The target is profilin-1 (pfn-1) from Caenorhabditis elegans, a small actin-binding protein.

Target sequence: MSGWNAYIDTMTAAAPSIKRCAIVGAADGSVWARTEADNVFKASEEELKTFVALFNDVTQVPAKGADIEGVHYVVPRTEESLIFGKKENTGFFAVKTKSAVLIAVYEGPNEVAAQVRKAVESMQTYLNNAGY

The binder is a nanobody (VHH), numbered sequentially along its chain rather than by an antibody scheme.

Starting sequence: QVQLQESGGGLVQPGGSLRLSCAASGFTFDDYYMYWVRQAPEKGLEWVSTISSSGSYTYYKDSVKGRFTVSRDNAKNTLYLQMNSLKPEDAAQYYCAADIYESGFLDYRGQGTQVTVSS

Computed backbone of the complex, before any changes:
């Protein structure tokens, strides 16, 4: 668990606009690491279990949207290992690796969103290459 | 300053055809991928089609493949959607859109044009 905190630090350093983020188990949504203290990622275990299950069929997500930290986001579309959504000036990007789902919540316009997406996708690639 | 203006919607019978147009201004049209999305009553925004900046690559939602054709004329800064074999489920407000920042979110879209399919 403590080793996973380094990956949290890497993502937030790569995209400082990330307000909160977490690494959770792809099978059950269990929290492996998350932002803490003043930036606590506050999703419940039940919510995370529901959220990671969306990756079993991403094509259904745009019709329903997605909930993270009790916030409902509009999901305009998905890609095979990527779910992303927006509510007003805030949003999230979530990517799936072999074993995990990386979730980043940010605030800002779409050019900021592009930086967040790049940071989480870079970490996705790194973790997949490391066998996770 | 970016403007997108859709036109060509209307009322058609099932099996009919419509051709939508989208006039673009205020950006370098041929640098960017363009998108058609639609919104039906009681439904969220739904992706329909994507076309690459040159027009060489096209992508379609499965339910419209073989019936819809996206194209563009970069000399006229115009995006098109040819809709054939229309079904009641295709009835929606249709928007053209651009993802200029490449986040996956559409940065700009027009006012939309209504497509109604009824017997």
């Amino acid at each position: 668990m403590s080793g996973w905190n380094a990956y949290i630090d890497t993502m937030t350093a790569a995209a400082p606009s990330i307000k909160r983020c977490a690494i959770v188990g792809a099978a059950d949504g269990s929290v492996w690491a998350r932002t803490e203290a003043d930036n606590v990622f506050k999703a419940s275990e039940e919510e995370l279990k529901t959220f990671v299950a969306l990756f079993n069929d991403v094509t259904q997500v745009p019709a329903k949207g997605a909930d993270i930290e009790g916030v409902h986001y509009v999901v305009p579309r998905t890609e095979e290992s990527l779910i992303f959504g927006k509510k007003e000036n805030t949003g999230f990007f979530a990517v799936k690796t072999k074993s995990a789902v990386l979730i980043a919540v940010y605030e800002g316009p779409n050019e900021v969103a592009a930086q967040v997406r790049k940071a989480v996708e870079s970490m996705q690639t790194y973790l997949n290459n490391a066998g996770y | 300053q970016v403007q997108l203006q859709e036109s060509g919607g209307g009322l058609v019978q099932p099996g009919g055809s419509l051709r939508l147009s989208c006039a673009a201004s205020g950006f370098t049209f041929d640098d960017y991928y363009m998108y058609w999305v639609r919104q039906a009553p009681e439904k969220g925004l739904e992706w329909v089609s994507t076309i690459s900046s040159s027009g060489s690559y096209t992508y379609y939602k499965d339910s419209v493949k073989g019936r819809f054709t996206v194209s563009r004329d970069n000399a006229k800064n115009t995006l098109y959607l040819q809709m054939n074999s229309l079904k009641p489920e295709d009835a929606a407000q249709y928007y053209c859109a651009a993802d200029i920042y490449e986040s996956g979110f559409l940065d700009y879209r027009g006012q939309g044009t209504q497509v109604t399919v009824s017997s």

The site on the target spans helix residues T59, P62, A63, K64, N110, A113, A114 and R117, strand residues V74, F84, K86 and F93, and the loop from V75 to T78. All structures and binding effects here are computed rather than measured.

Each step mutates the current lead, which at first is the starting design, a nanobody with no reliable pose on the target. Residues belong to the binder unless marked as the target's.

## Step 1: F105M

The predicted verdict on F105->M is unchanged, equally poor binding. Swapping an aromatic ring in CDR3 for a flexible hydrophobic chain still leaves no dependable pose, so there are no contacts to compare. The starting design remains the current lead.

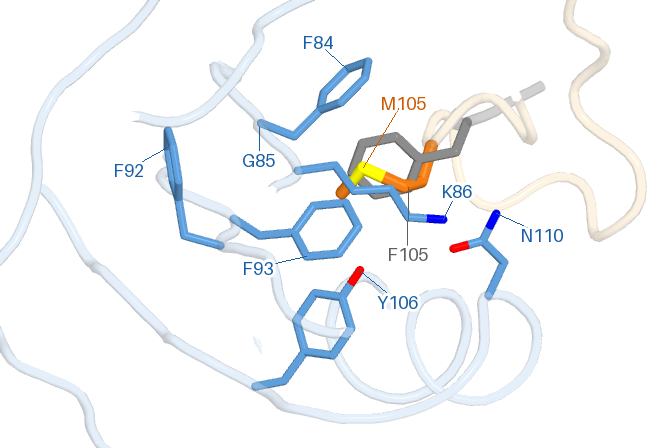
F105->M near target F84, K86, F93 and N110, with the old side chain gray, the new one orange and target residues blue. Only one of the repeated predictions is pictured each time, with dashes for its possible hydrogen bonds; the text follows the consensus of the predictions, so the two can differ.

## Step 2: L106A

Our model suggests that L106->A does not affect recognition of the target. With this CDR3 side chain trimmed to a methyl group, the binder's placement is still uncertain, and the mutation is dropped.

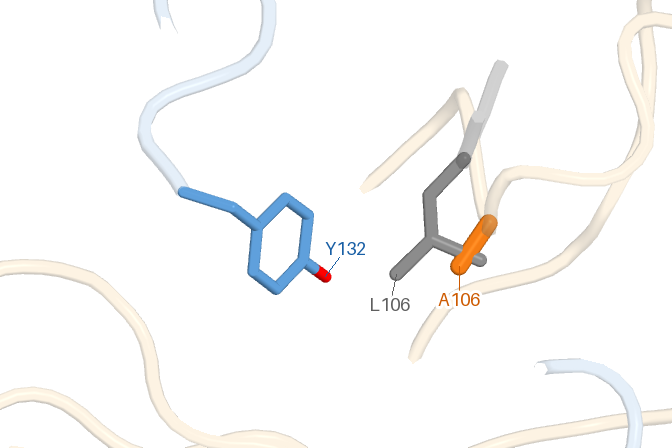
L106->A with target Y132, the old binder overlaid on the new pose.

## Step 3: D99E, E102D

Together, D99->E and E102->D are predicted to be highly favorable for binding. A well-defined pose appears, in which E99 forms a salt bridge with target R77 and D102 rests against target R117.

Both CDR3 mutations keep the negative charge, but position 99 gains a methylene and 102 loses one. The extra reach may let E99 meet the arginine, though neither mutation is tested alone. Both enter the current lead.

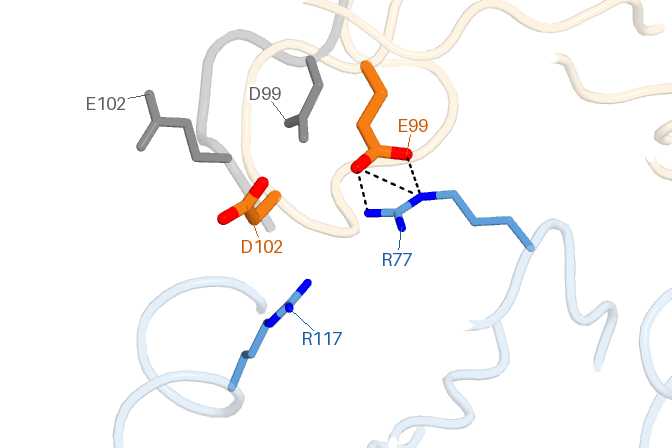
E102->D and D99->E with target R77 and R117.

## Step 4: E99D, D102E, L106T

We'd call E99->D, D102->E and L106->T a loser for predicted binding, by a wide margin. The pose becomes unreliable, taking with it the salt bridge to target R77 and the contact with target R117. L106 only grazes target N110 in the current lead, so reverting the two acids is the likelier cause. Nothing is kept.

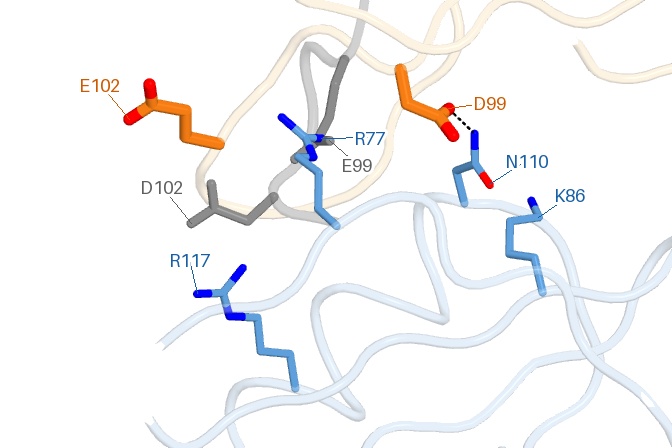
D102->E and E99->D with target R77, K86, N110 and R117.

## Step 5: Y57K, E99D

The verdict on Y57->K with E99->D is greatly reduced binding in the prediction. No trustworthy pose survives, even with D102 in place. Y57 in CDR2 has no lasting target contact to lose, which points to the shortened acid and its bridge to target R77, although the new lysine could contribute. The current lead stands.

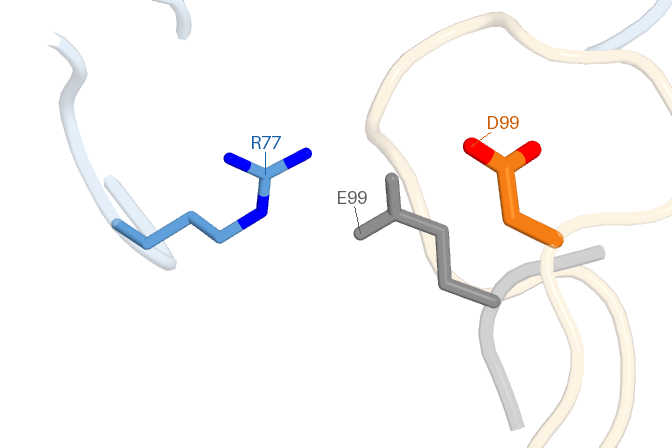
E99->D with target R77.

## Step 6: Y33W, Y101H, L106P

Our model suggests that Y33->W, Y101->H and L106->P together hinder recognition of the target. In CDR1, W33 lies against target R77 as the tyrosine does. In CDR3, the smaller H101 gives up packing on target E111 and only brushes target N110, while position 106 shifts its faint contact from target N110 to target P76.

Elsewhere, Y59 gains contact with target T59, and D102 a backbone hydrogen bond to target R117. These gains may be outweighed by the losses: T50 against target R77, D62 against target A63, and the Y59 hydrogen bond to the backbone of target T78. The set is dropped.

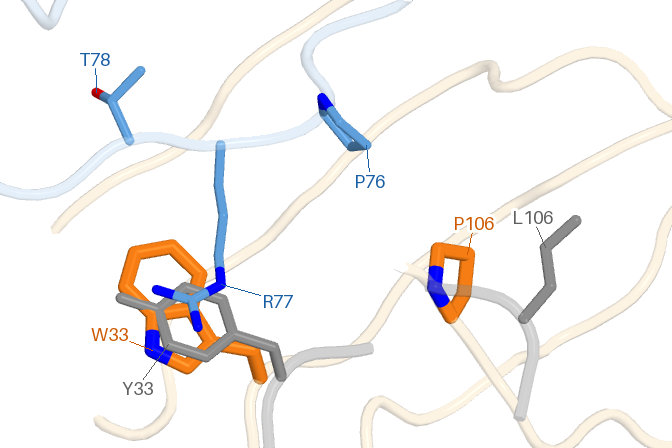
Y33->W and L106->P with target P76, R77 and T78.

## Step 7: Y101H, S103V

Y101->H with S103->V is computed to be strongly unfavorable for binding, leaving no credible pose. In the current lead, Y101 touches target E111, while S103 sits against target F84 and F93 and hydrogen-bonds to target R117 and, through backbone, to target K86. Valine removes a hydroxyl and adds branching, which may disturb this particular arrangement, but its effect cannot be separated from the histidine's. Neither is adopted.

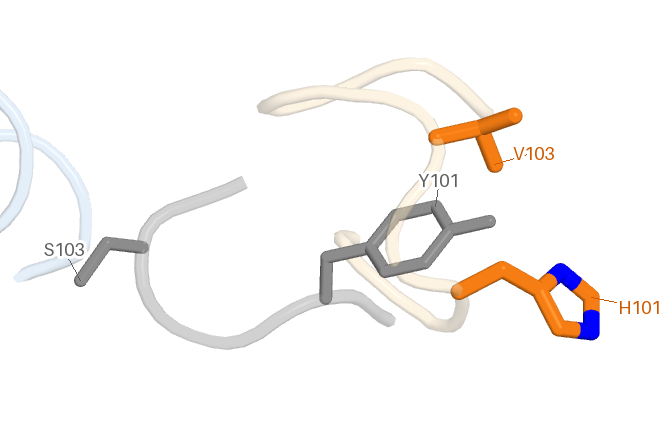
S103->V and Y101->H, the old binder overlaid on the new pose, with no target residue near enough to draw.

## Step 8: Y57R, F105W

We'd call Y57->R with F105->W a narrow winner for predicted binding. W105 keeps the phenylalanine's packing against target P76 and K86 and extends it to target V74, though a backbone hydrogen bond to target N110 is lost. The larger ring plausibly covers more of this nonpolar patch. Position 57 makes no stable contact before or after. Both mutations join the current lead.

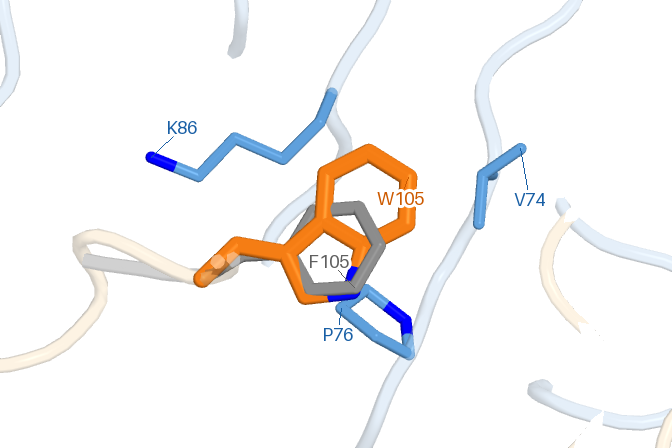
F105->W with target V74, P76 and K86.

## Step 9: E99D, Y101I, S103Y, W105Y

The computed verdict on E99->D, Y101->I, S103->Y and W105->Y is sharply reduced binding. All four CDR3 positions touch the target in the current lead, and the mutant cannot be placed reliably. D99 again accompanies a lost pose, but tyrosine may also crowd target F84 and F93 at position 103, or cover less surface at 105. The current lead is unchanged.

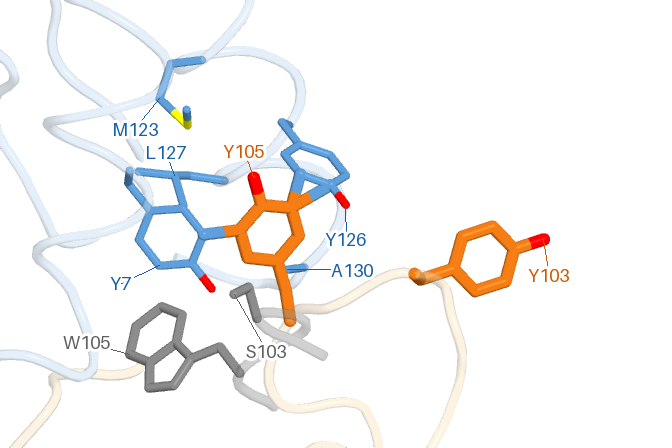
W105->Y and S103->Y with target Y7, M123, Y126, L127 and A130, the old binder overlaid on the new pose.

## Step 10: T50R, R57N, Y59H, D102W

Our model suggests that T50->R, R57->N, Y59->H and D102->W severely hinder recognition, leaving the pose undefined. In the current lead, CDR2 residues T50 and Y59 hydrogen-bond to the backbone of target P76 and T78, respectively, and both touch target R77. Adding an arginine there, and replacing the acid beside target R117 with a bulky ring, could bring both repulsion and crowding. No single cause is isolated, and all four are discarded.

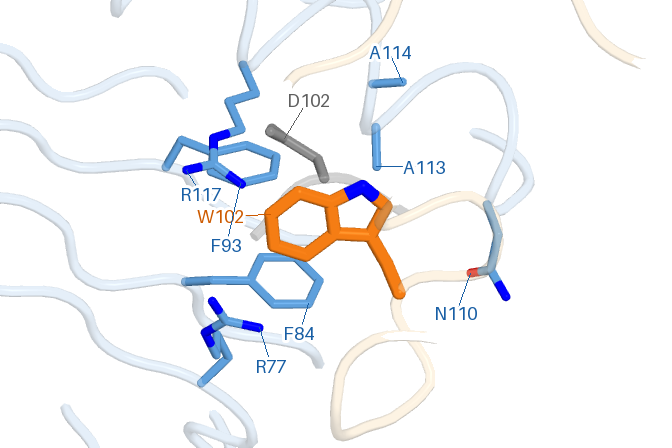
D102->W with target residues including R77, F84, F93 and R117, the old binder overlaid on the new pose.

## Step 11: S52T, I100E, Y101H, S103T, L106P

The combination of S52->T, I100->E, Y101->H, S103->T and L106->P is predicted to be favorable for binding. Position 103 leaves target F84, K86, F93 and R117. As threonine, it hydrogen-bonds to target N110 and nestles against target N110, A113 and A114. P106 and W105 gain backbone hydrogen bonds to target N110, which W105 also leans on. H101 keeps contact with target E111 but not target N110, and T52 and E100 have no consistent partners.

D102 trades packing on target R117 for a backbone hydrogen bond to it. Y35 loses a hydrogen bond to target R77, and T50 its packing on target P76. The gain may come from CDR3 settling against the target helix, perhaps stiffened by proline. All five enter the current lead, including two seen earlier in losing combinations.

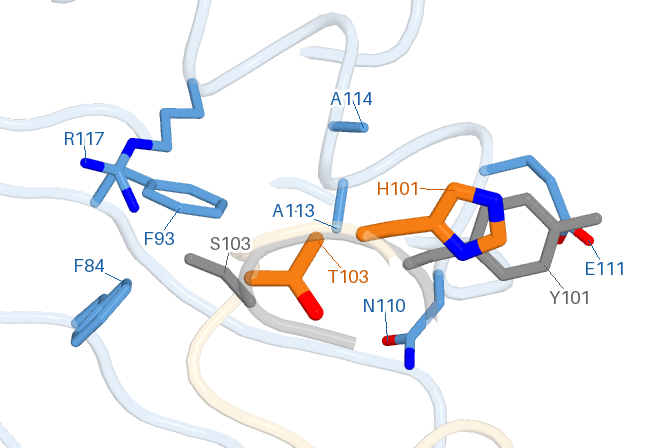
S103->T and Y101->H with target F84, F93, N110, E111, A113, A114 and R117.

## Step 12: Y33W

We'd call Y33->W on its own a loser for predicted binding. Either ring lies against target R77. Y35 regains its hydrogen bond to that arginine and H101 reaches target A114, while W105 stops packing against target N110. These shifts do not clearly explain the decline. The current lead stands.

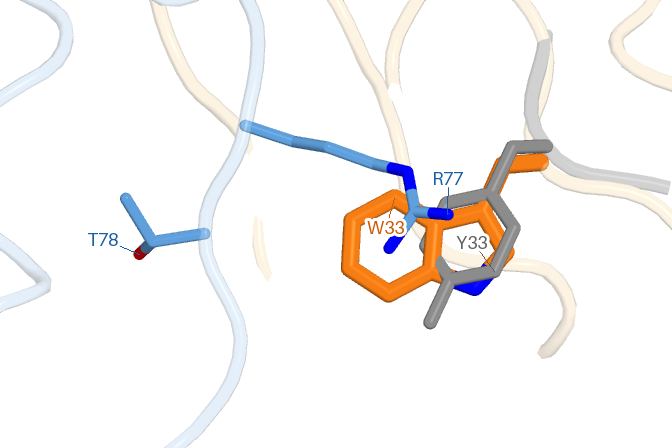
Y33->W with target R77 and T78.

## Step 13: Y33W, T52S, S53G

The predicted verdict on Y33->W, T52->S and S53->G is improved binding. W33 again rests on target R77, and neither CDR2 position holds a contact before or after, so the contacts offer no explanation. Since the tryptophan alone fares worse, the CDR2 pair makes the difference, possibly by giving the larger ring room or letting the loop relax. All three pass into the current lead.

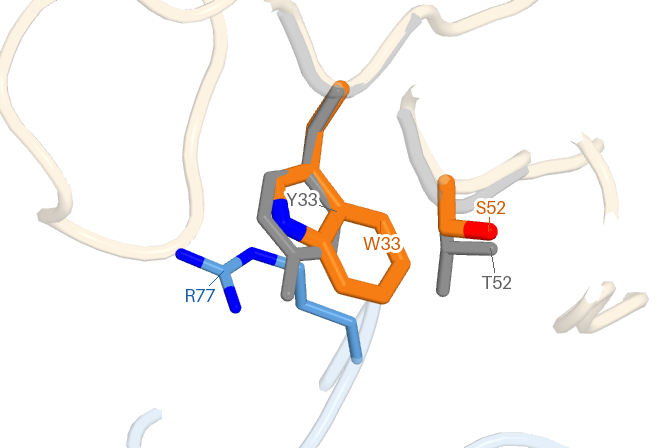
Y33->W and T52->S with target R77.

## Step 14: G53S, A98T, T103V

Our model suggests that G53->S, A98->T and T103->V leave recognition about the same. Valine resembles threonine in shape but lacks the hydroxyl, so it keeps the helix packing and adds target F93 while losing the hydrogen bond to target N110. Positions 53 and 98 make no persistent contact.

Elsewhere, H101 gains contact with target N110, Y35 a hydrogen bond to target R77, and D102 a salt bridge to that arginine, but D62 loses its bridge to target K64. Gains and losses seem to cancel, and the mutations are not kept.

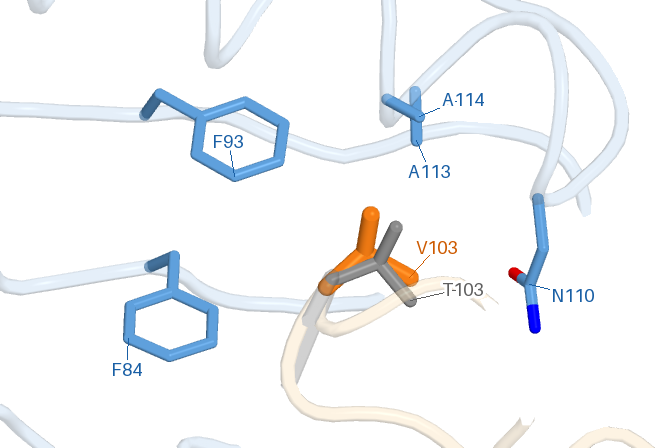
T103->V with target F84, F93, N110, A113 and A114.

## The design and the target's preferences

The best design comes from step 13 and is predicted to bind far better than the start. It carries Y33->W, S53->G, Y57->R, D99->E, I100->E, Y101->H, E102->D, S103->T, F105->W and L106->P.

Final sequence: QVQLQESGGGLVQPGGSLRLSCAASGFTFDDYWMYWVRQAPEKGLEWVSTISGSGSRTYYKDSVKGRFTVSRDNAKNTLYLQMNSLKPEDAAQYYCAAEEHDTGWPDYRGQGTQVTVSS

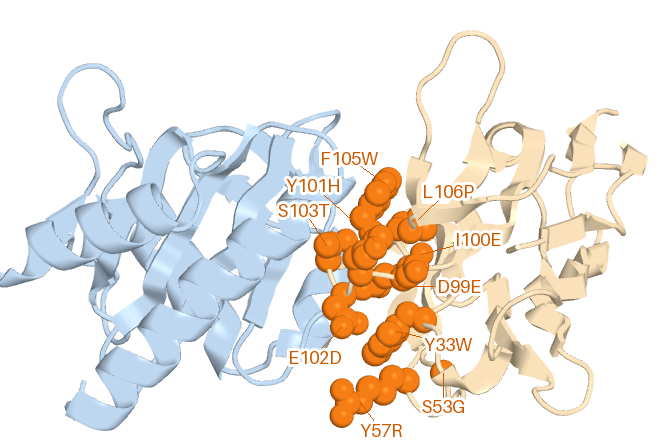
The final complex, with the target pale blue, the binder pale orange and side chains that differ from the start as orange spheres.

The predictions favor a binder that surrounds target R77, with glutamate at 99 for the salt bridge and W33, T50 and Y59 packed around it. They favor aromatic cover for the neighboring nonpolar surface: W105 and framework W47 on target V74 and P76, with Y35 also on that proline. At the edge, the acidic D62 pairs with target K64.

Along the target helix, the modelled interface relies on a small side chain at 103, where threonine and valine both fit the final background. Target N110 takes hydrogen bonds from T103 and D107 and a backbone one from W105, while D102 makes a backbone hydrogen bond to target R117.

The clearest thing to avoid is aspartate at 99, since no design carrying it has a reliable pose. The predictions also disfavor combinations that put bulky residues at 50, 102 or 103, and they favor tryptophan at 33 only when it comes with the smaller residues S52 and G53.